The starting design was a nanobody, a single antibody domain of 113 residues, modelled against an acylphosphatase from Synergistales.

Target sequence: MMPLKEAYVRVSGIVQGVGYRWQAIQKAESLGLKGWIRNRPDGDVDAILQGEETAVMDMIDWMRKGPPHAVVRNVSVQWSFPVNLFEDFRIRGY

Starting nanobody: DVQLQASGGGSVQAGGSLRLSCVASQNILRFYAMGWYRQVPGSQRERVALISSDRTNYAGSVEGRFTISRDNAKNSIYLQMNNLKPEDSAVYYCRALSTRSYWGQGTQVTVSS

Folding the sequences together gives this model.
Amino acid sequence: MMPLKEAYVRVSGIVQGVGYRWQAIQKAESLGLKGWIRNRPDGDVDAILQGEETAVMDMIDWMRKGPPHAVVRNVSVQWSFPVNLFEDFRIRGY
Amino acid sequence: DVQLQASGGGSVQAGGSLRLSCVASQNILRFYAMGWYRQVPGSQRERVALISSDRTNYAGSVEGRFTISRDNAKNSIYLQMNNLKPEDSAVYYCRALSTRSYWGQGTQVTVSS
């Protein structure tokens, strides 16, 4: 699984209280991704996605749609080198 | 500081049933979710089932055969495994999902044909 890629993703819209994190955890795990997902106080959701590049891109594509009741207004992506390696995909608190 | 104790594994013939239990050392209402994962030697752990306060999720391979449940008063989750198949043989791990992940020691399930 080389090379390892990392993306910081921030999602705005109606994305909290709609099962976004619940479905994101399941999707990320199915893609073999590591990292975290978080509800922000401003109503956005953000995440770190670590893994194979195609898996990260597939996850970002899913995040543009979200679960059925989400209304995704904007998705920003910042690619970076992975510095802190994650062993699983988890929830992060703000 | 969170300890998870899994139990209930064992050997059973195909078609049989087992019930796994996992007891947490802290109030499980504080976790985002809890669940069961399994691992065979040489493979990554795979998600079997997750449960939160209002939702459940199952891997496709176990849907309809396994049921995850939660008892908040006992700080426990359970996995009822019915119609077991040899491919269900694995070490089953309990997980508590929060800002950190906590993992139990695992319990072996062996299903013989």

Residues are numbered sequentially along each chain, not by an antibody scheme. None of these binders was made or tested, so every structure and binding effect is a prediction.

The nanobody sat across a helix and a neighboring loop of the target. On the helix, target W22 was surrounded by Y32 from the binder's CDR1 loop and by L50, S52, R55 and N57 from CDR2. The binder's framework residues Y37 and R47 met target E29, with a hydrogen bond and a salt bridge respectively. CDR3 followed the target loop from D88 to R92, with binder R95 bridging the target's E29 and D88.

## Mutant 1: Y32F

The Y32F mutant gained predicted affinity. The tyrosine had packed against target R21, W22, I25 and I91 and hydrogen-bonded to the W22 backbone. Phenylalanine gave up that bond but kept the packing. Burying a hydroxyl means stripping away its water, and in this largely nonpolar site the bond may not have repaid the cost. Y32F became the current lead.

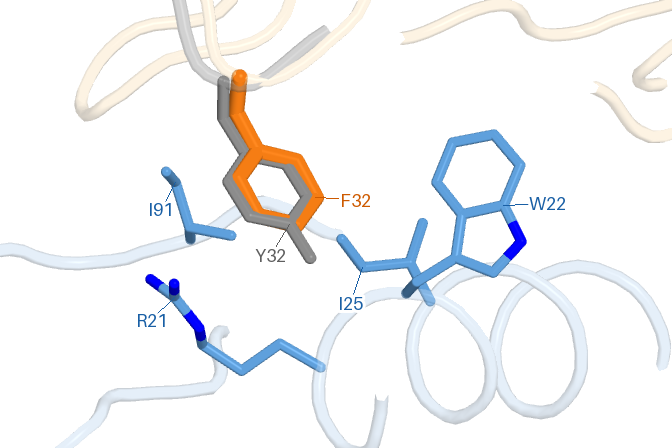
Y32F beside target R21, W22, I25 and I91, with the old side chain in gray, the new one in orange and target residues in blue. Only one of the repeated predictions is pictured each time, with dashes for its possible hydrogen bonds; some don't hold up in repeat predictions, and the text doesn't count them.

## Mutant 2: F32L

The predicted consequence of F32L was greatly weakened binding. The ring had rested against target R21, W22, I25 and I91, whereas with leucine no reliable binding arrangement emerged. Leucine is also hydrophobic, so the site probably needed the breadth and flatness of an aromatic ring.

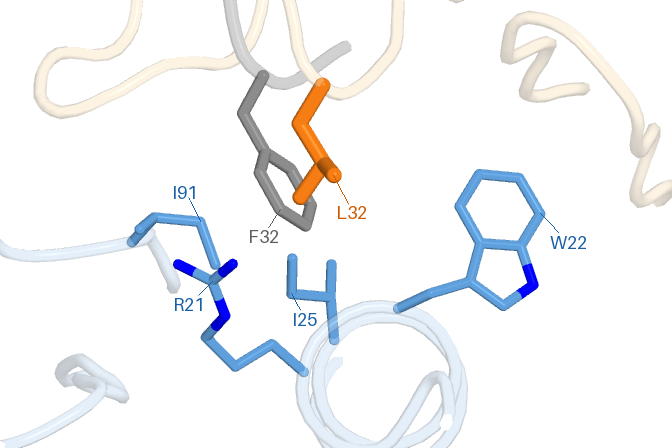
F32L with target R21, W22, I25 and I91.

## Mutant 3: F32K/L97V

The F32K/L97V mutant's predicted affinity was far below the current lead's. The complex could not be modelled with confidence. Lysine replaced the ring with a flexible, positive chain near target R21, while valine shortened a CDR3 side chain that had touched target I25 and I91. Losing the ring was a plausible cause, given F32L, but the pair did not separate the effects.

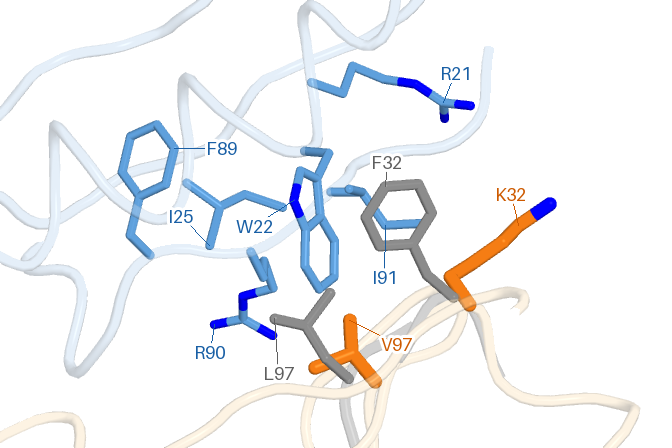
F32K/L97V laid onto the earlier pose, with target R21, W22, I25, F89, R90 and I91.

## Mutant 4: S52H/S101P

The S52H/S101P mutant was predicted to engage the target less strongly than the current lead did. Binder S52 had lain against target W22, and binder S101 had hydrogen-bonded to target D88. The nanobody now sat differently, with the histidine on target Q16 and the proline making no lasting contact. Either added bulk in CDR2 or a lost hydroxyl and stiffer backbone in CDR3 could have been responsible.

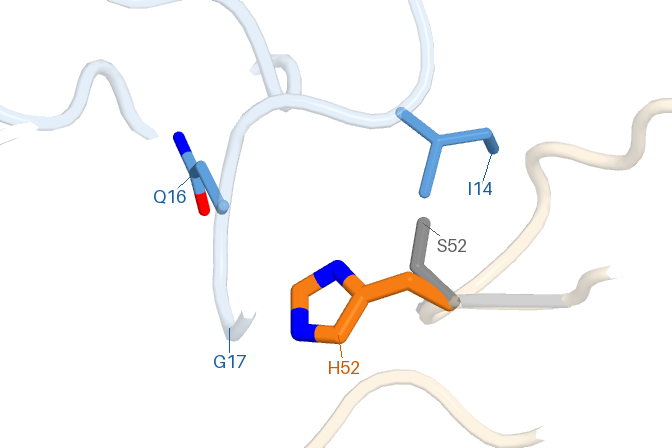
S52H near target I14, Q16 and G17, with the old binder laid onto the new pose.

## Mutant 5: L50G

The L50G mutant lost much of its predicted affinity. Leucine had supplied a nonpolar surface for target W22, and without it no convincing complex formed in the model. Glycine has no side chain, so it probably left a gap beside the tryptophan and may also have loosened the binder's strand.

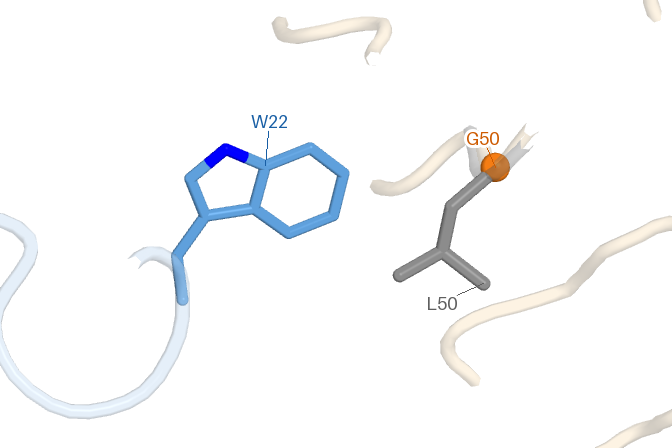
L50G laid onto the earlier pose, with target W22.

## Mutant 6: L97Y

For L97Y, the computed result was weaker binding. Leucine had touched target I25 and I91. Tyrosine kept I25 and added a hydrogen bond to target E29, but lost I91. Elsewhere, binder L50 picked up target Q26, while binder T99 lost target R92. The large ring seemed to push CDR3 off the target loop, and a new hydrogen bond did not make up for that.

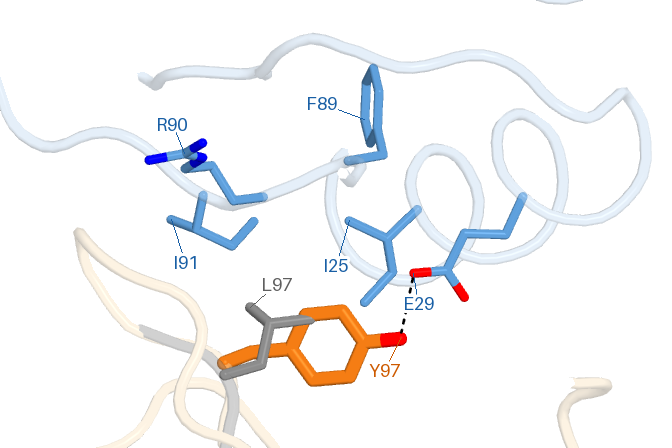
L97Y with target I25, E29, F89, R90 and I91.

## Mutant 7: R55K/T99D

Compared with the current lead, R55K/T99D had higher predicted affinity. Lysine lay against target W22 as arginine had, preserving the positive charge. Aspartate packed against target R92, as threonine had in the starting design, and position 99 gained a backbone-to-backbone hydrogen bond with target I91. A negative charge should suit the nearby arginine, although no salt bridge was seen and neither mutation could be credited alone. Both were carried forward in the new current lead.

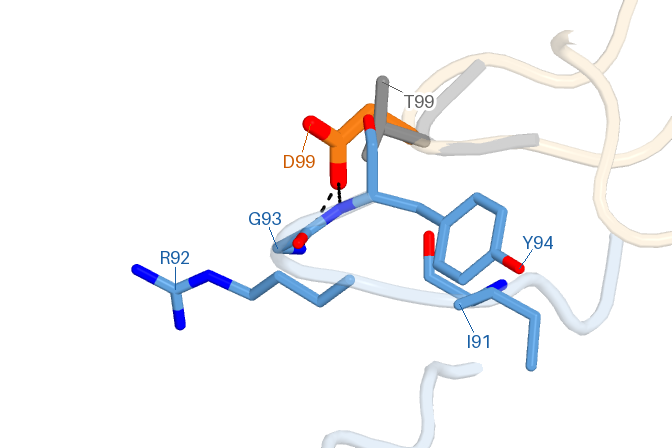
T99D with target I91, R92, G93 and Y94.

## Mutant 8: S52W

The S52W mutant was expected to engage the target far less strongly than the current lead did. Serine had fitted closely against target W22, and the tryptophan version found no dependable placement. Two aromatic rings can stack favorably, but there was probably too little room here, a reading consistent with the earlier mutant containing S52H.

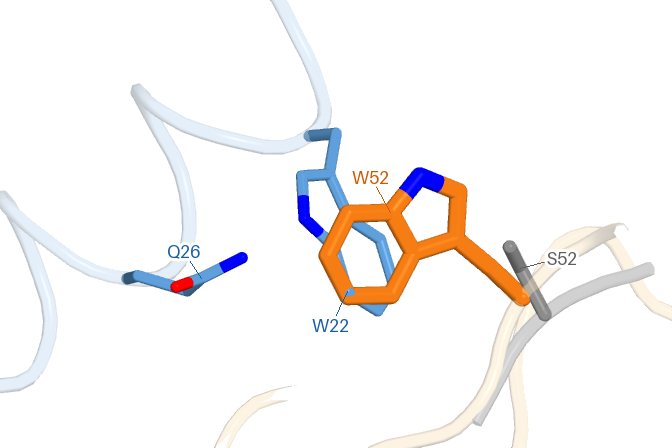
S52W laid onto the earlier pose, with target W22 and Q26.

## Mutant 9: A33P

With A33P, the binder suffered a large loss of predicted affinity. This CDR1 alanine had only grazed target W22, so its contacts did little to explain why the modelled complex became unreliable. Proline restricts the backbone and removes an amide hydrogen, which may have disturbed the neighboring F32.

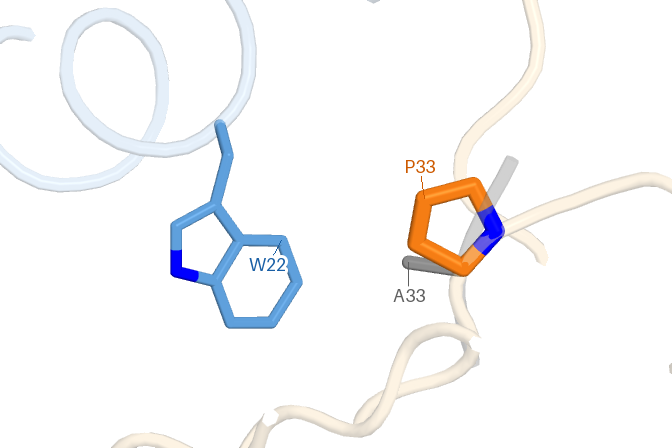
A33P laid onto the earlier pose, with target W22.

## Mutant 10: K55E

The predicted effect of K55E was sharply weakened binding. Lysine had lain along target W22, and glutamate left the docking uncertain. Lysine and arginine both offer a long chain ending in a positive charge, which suits the electron-rich face of a tryptophan. A shorter, negative side chain presumably could not play that role.

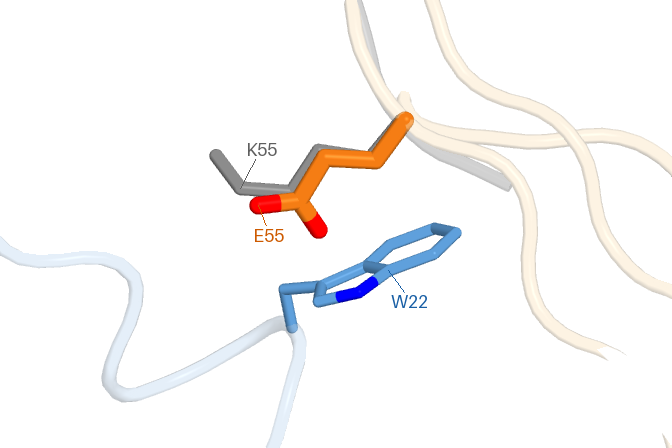
K55E laid onto the earlier pose, with target W22.

## Mutant 11: S101R

The modelled affinity of S101R was much lower than the current lead's. Serine had hydrogen-bonded to target D88. Arginine might have paired with that acid, but the nanobody changed position and the new side chain held no consistent contact. The site seemed to prefer a short hydrogen-bond donor, perhaps because binder R95 already served D88.

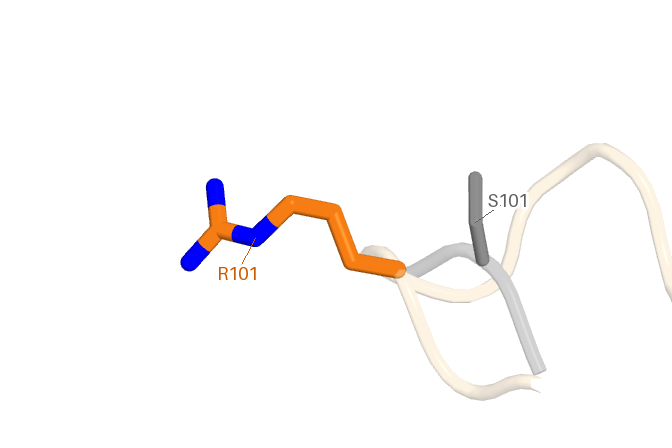
S101R, with the old binder laid onto the new pose and no target residue close enough to draw.

## Mutant 12: D99I

The D99I mutant was predicted to hold the target far less strongly than the current lead did. Aspartate had packed against target R92 while its backbone bonded to target I91. The binder now adopted another orientation, in which isoleucine had no stable partner. A wholly nonpolar side chain may have been a poor match for this polar spot.

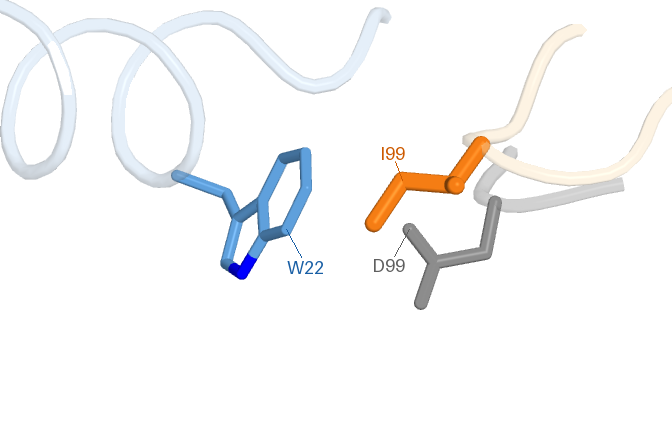
D99I near target W22, with the old binder laid onto the new pose.

## Mutant 13: K55T/N57H

The K55T/N57H mutant lost a great deal of predicted affinity. Binder K55 had covered target W22, and binder N57 had packed against and hydrogen-bonded to target Q26. With both replaced, the model gave no trustworthy arrangement. Threonine lacks lysine's reach and charge, and histidine has a different bonding geometry from asparagine, so either could have contributed.

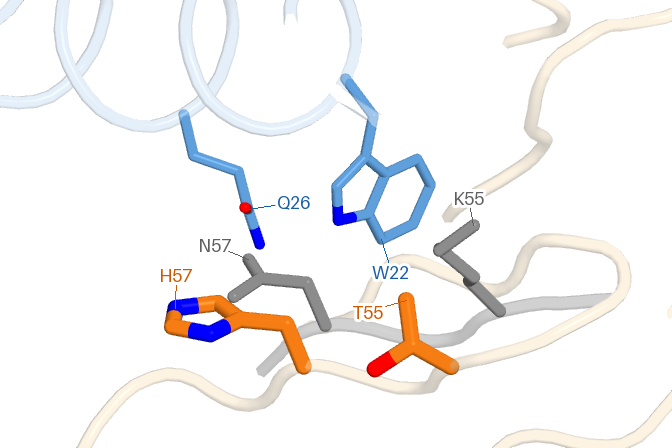
K55T/N57H with target W22 and Q26.

## Mutant 14: D99R

The computed consequence of D99R was severely weakened binding. Aspartate's contacts with target I91 and R92 gave way to a complex that could not be placed with any assurance. A long, positive side chain beside target R92 would probably be repelled.

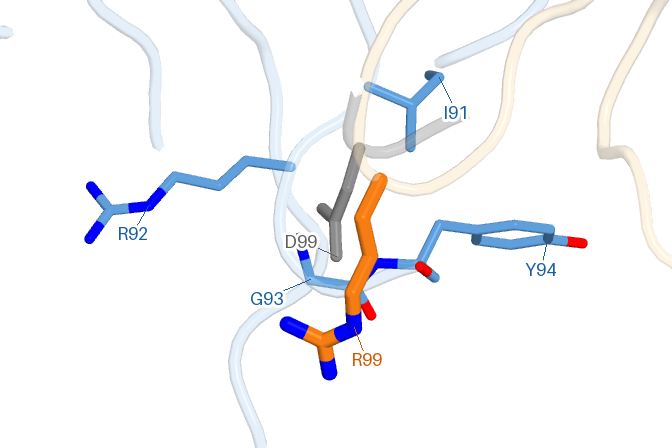
D99R laid onto the earlier pose, with target I91, R92, G93 and Y94.

## Mutant 15: D99M

The D99M mutant's predicted affinity was lower than the current lead's. Methionine reached target G93 but lost both the packing on R92 and the backbone bond to I91. Its flexibility may explain why it cost less than isoleucine, and its neutrality why it cost less than arginine. A side-chain change had evidently been enough to undo a backbone contact.

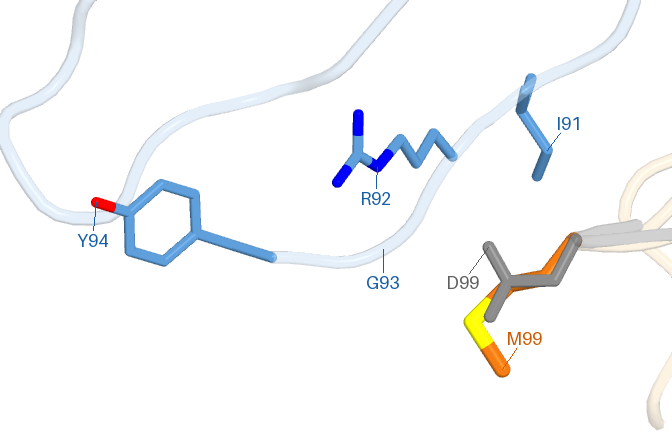
D99M with target I91, R92, G93 and Y94.

## Mutant 16: L50N

The L50N mutant was modelled as engaging the target much less strongly than the current lead did. Leucine's contact with target W22 was gone, and no credible complex remained. Asparagine is close to leucine in size but polar, so this result and L50G together suggested a need for nonpolar bulk.

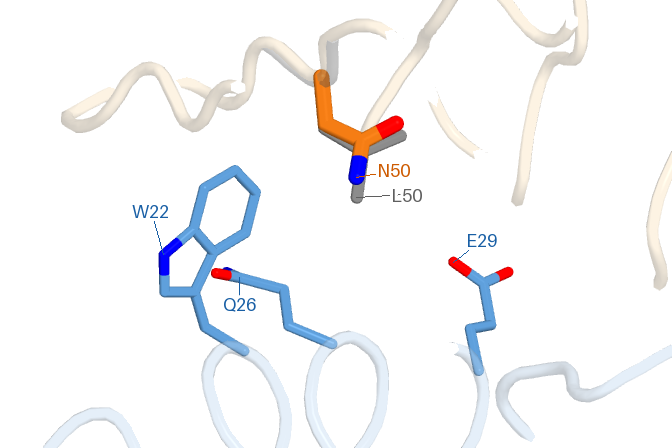
L50N laid onto the earlier pose, with target W22, Q26 and E29.

## Mutant 17: F31Y

The F31Y mutant lost heavily in predicted affinity. This CDR1 phenylalanine had only brushed target Y94, yet adding a hydroxyl left the binding arrangement unresolved. The contacts did not explain the result.

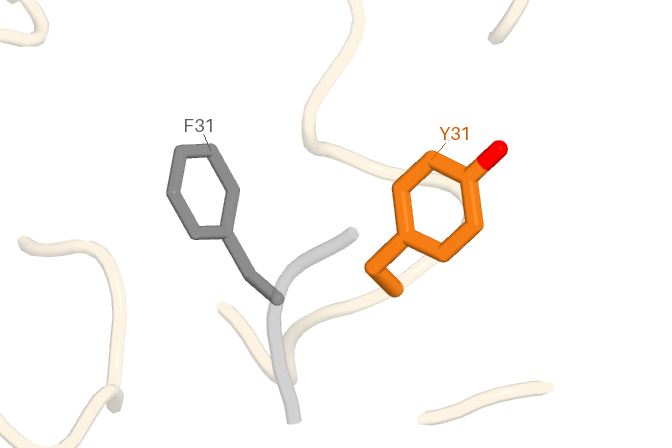
F31Y laid onto the earlier pose, with no target residue close enough to draw.

## Mutant 18: L97V

The predicted consequence of L97V was stronger binding. Leucine had touched target I25, R90 and I91, whereas valine touched only I25, and binder F32 lost its own contact with I25. Reduced packing did not explain the gain, but a compact, branched side chain may have let CDR3 settle more comfortably, in keeping with the loss from L97Y. This also pointed to F32K as the likelier problem in the earlier pair. L97V joined the current lead.

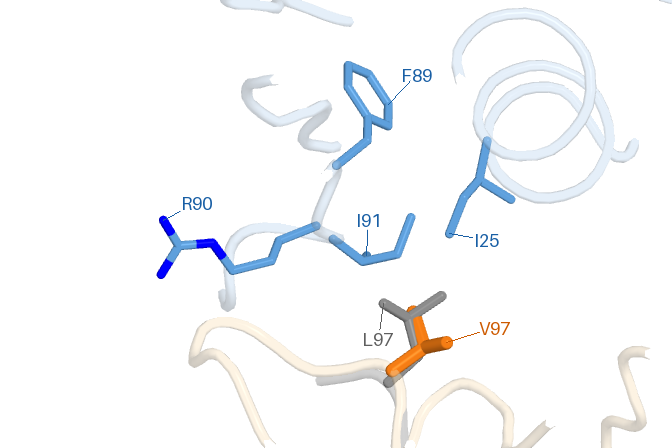
L97V with target I25, F89, R90 and I91.

## Mutant 19: L50Q/I51V

Set against the current lead, L50Q/I51V had far lower predicted affinity. Binder L50 had packed on target W22, which binder I51 only skimmed. The nanobody moved, with glutamine bonding to the backbone of target P82 and resting on target L85, and valine just reaching target M1. A polar residue at position 50 was the likelier cause, given L50N, though I51V was not examined alone.

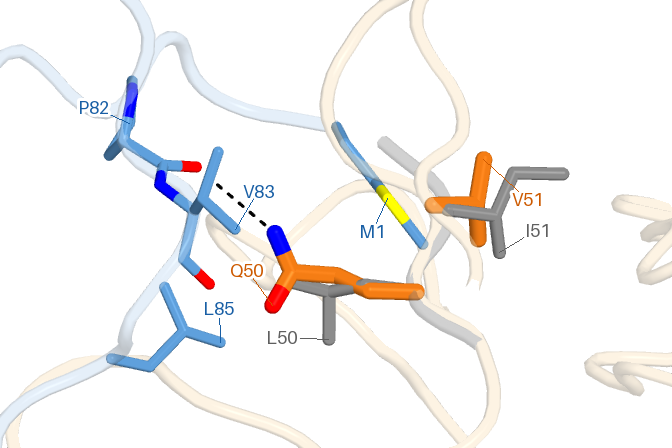
L50Q/I51V near target M1, P82, V83 and L85, with the old binder laid onto the new pose.

## What the target wanted from a binder

The best design overall carried Y32F/R55K/L97V/T99D. It was predicted to bind far better than the starting nanobody, and its interface was modelled with confidence.

Final nanobody: DVQLQASGGGSVQAGGSLRLSCVASQNILRFFAMGWYRQVPGSQRERVALISSDKTNYAGSVEGRFTISRDNAKNSIYLQMNNLKPEDSAVYYCRAVSDRSYWGQGTQVTVSS

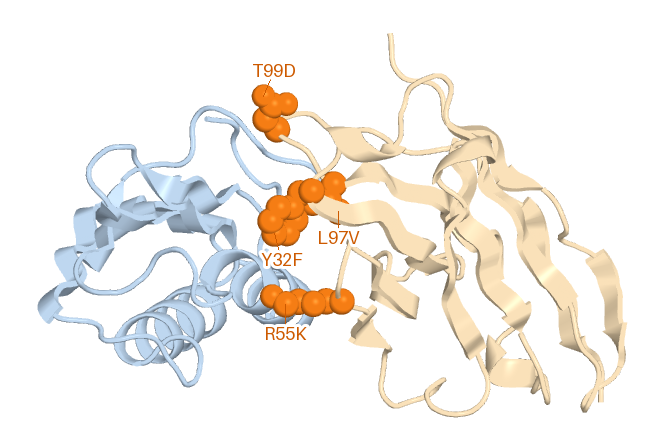
The final complex, with the target in pale blue, the binder in pale orange and side chains that differ from the start as orange spheres.

The predictions favored a close-fitting surround for target W22: phenylalanine at binder position 32, nonpolar leucine at 50, small serine at 52 and a long, positive residue at 55. Along the target's helix, binder N57 bonded to Q26, and binder Y37, R47 and R95 met E29. R95 also held target D88 and the F89 backbone. Y37, R47 and R95 were never varied, so their importance was inferred from contacts alone.

In CDR3, the predictions favored compact side chains: valine at 97 against target I25, aspartate at 99 beside target R92, and serine at 101 bonding to target E87 and D88. The backbones of binder S98 and D99 paired with target I91, and the binder's framework W103 added a hydrogen bond to target D88.

The predictions argued against losing the ring at binder position 32, glycine or polar residues at 50, bulk at 52, 97 or 101, a negative charge at 55, and positive or hydrophobic residues at 99. They also favored leaving binder F31 and A33 alone, although both lay at the fringe of the interface.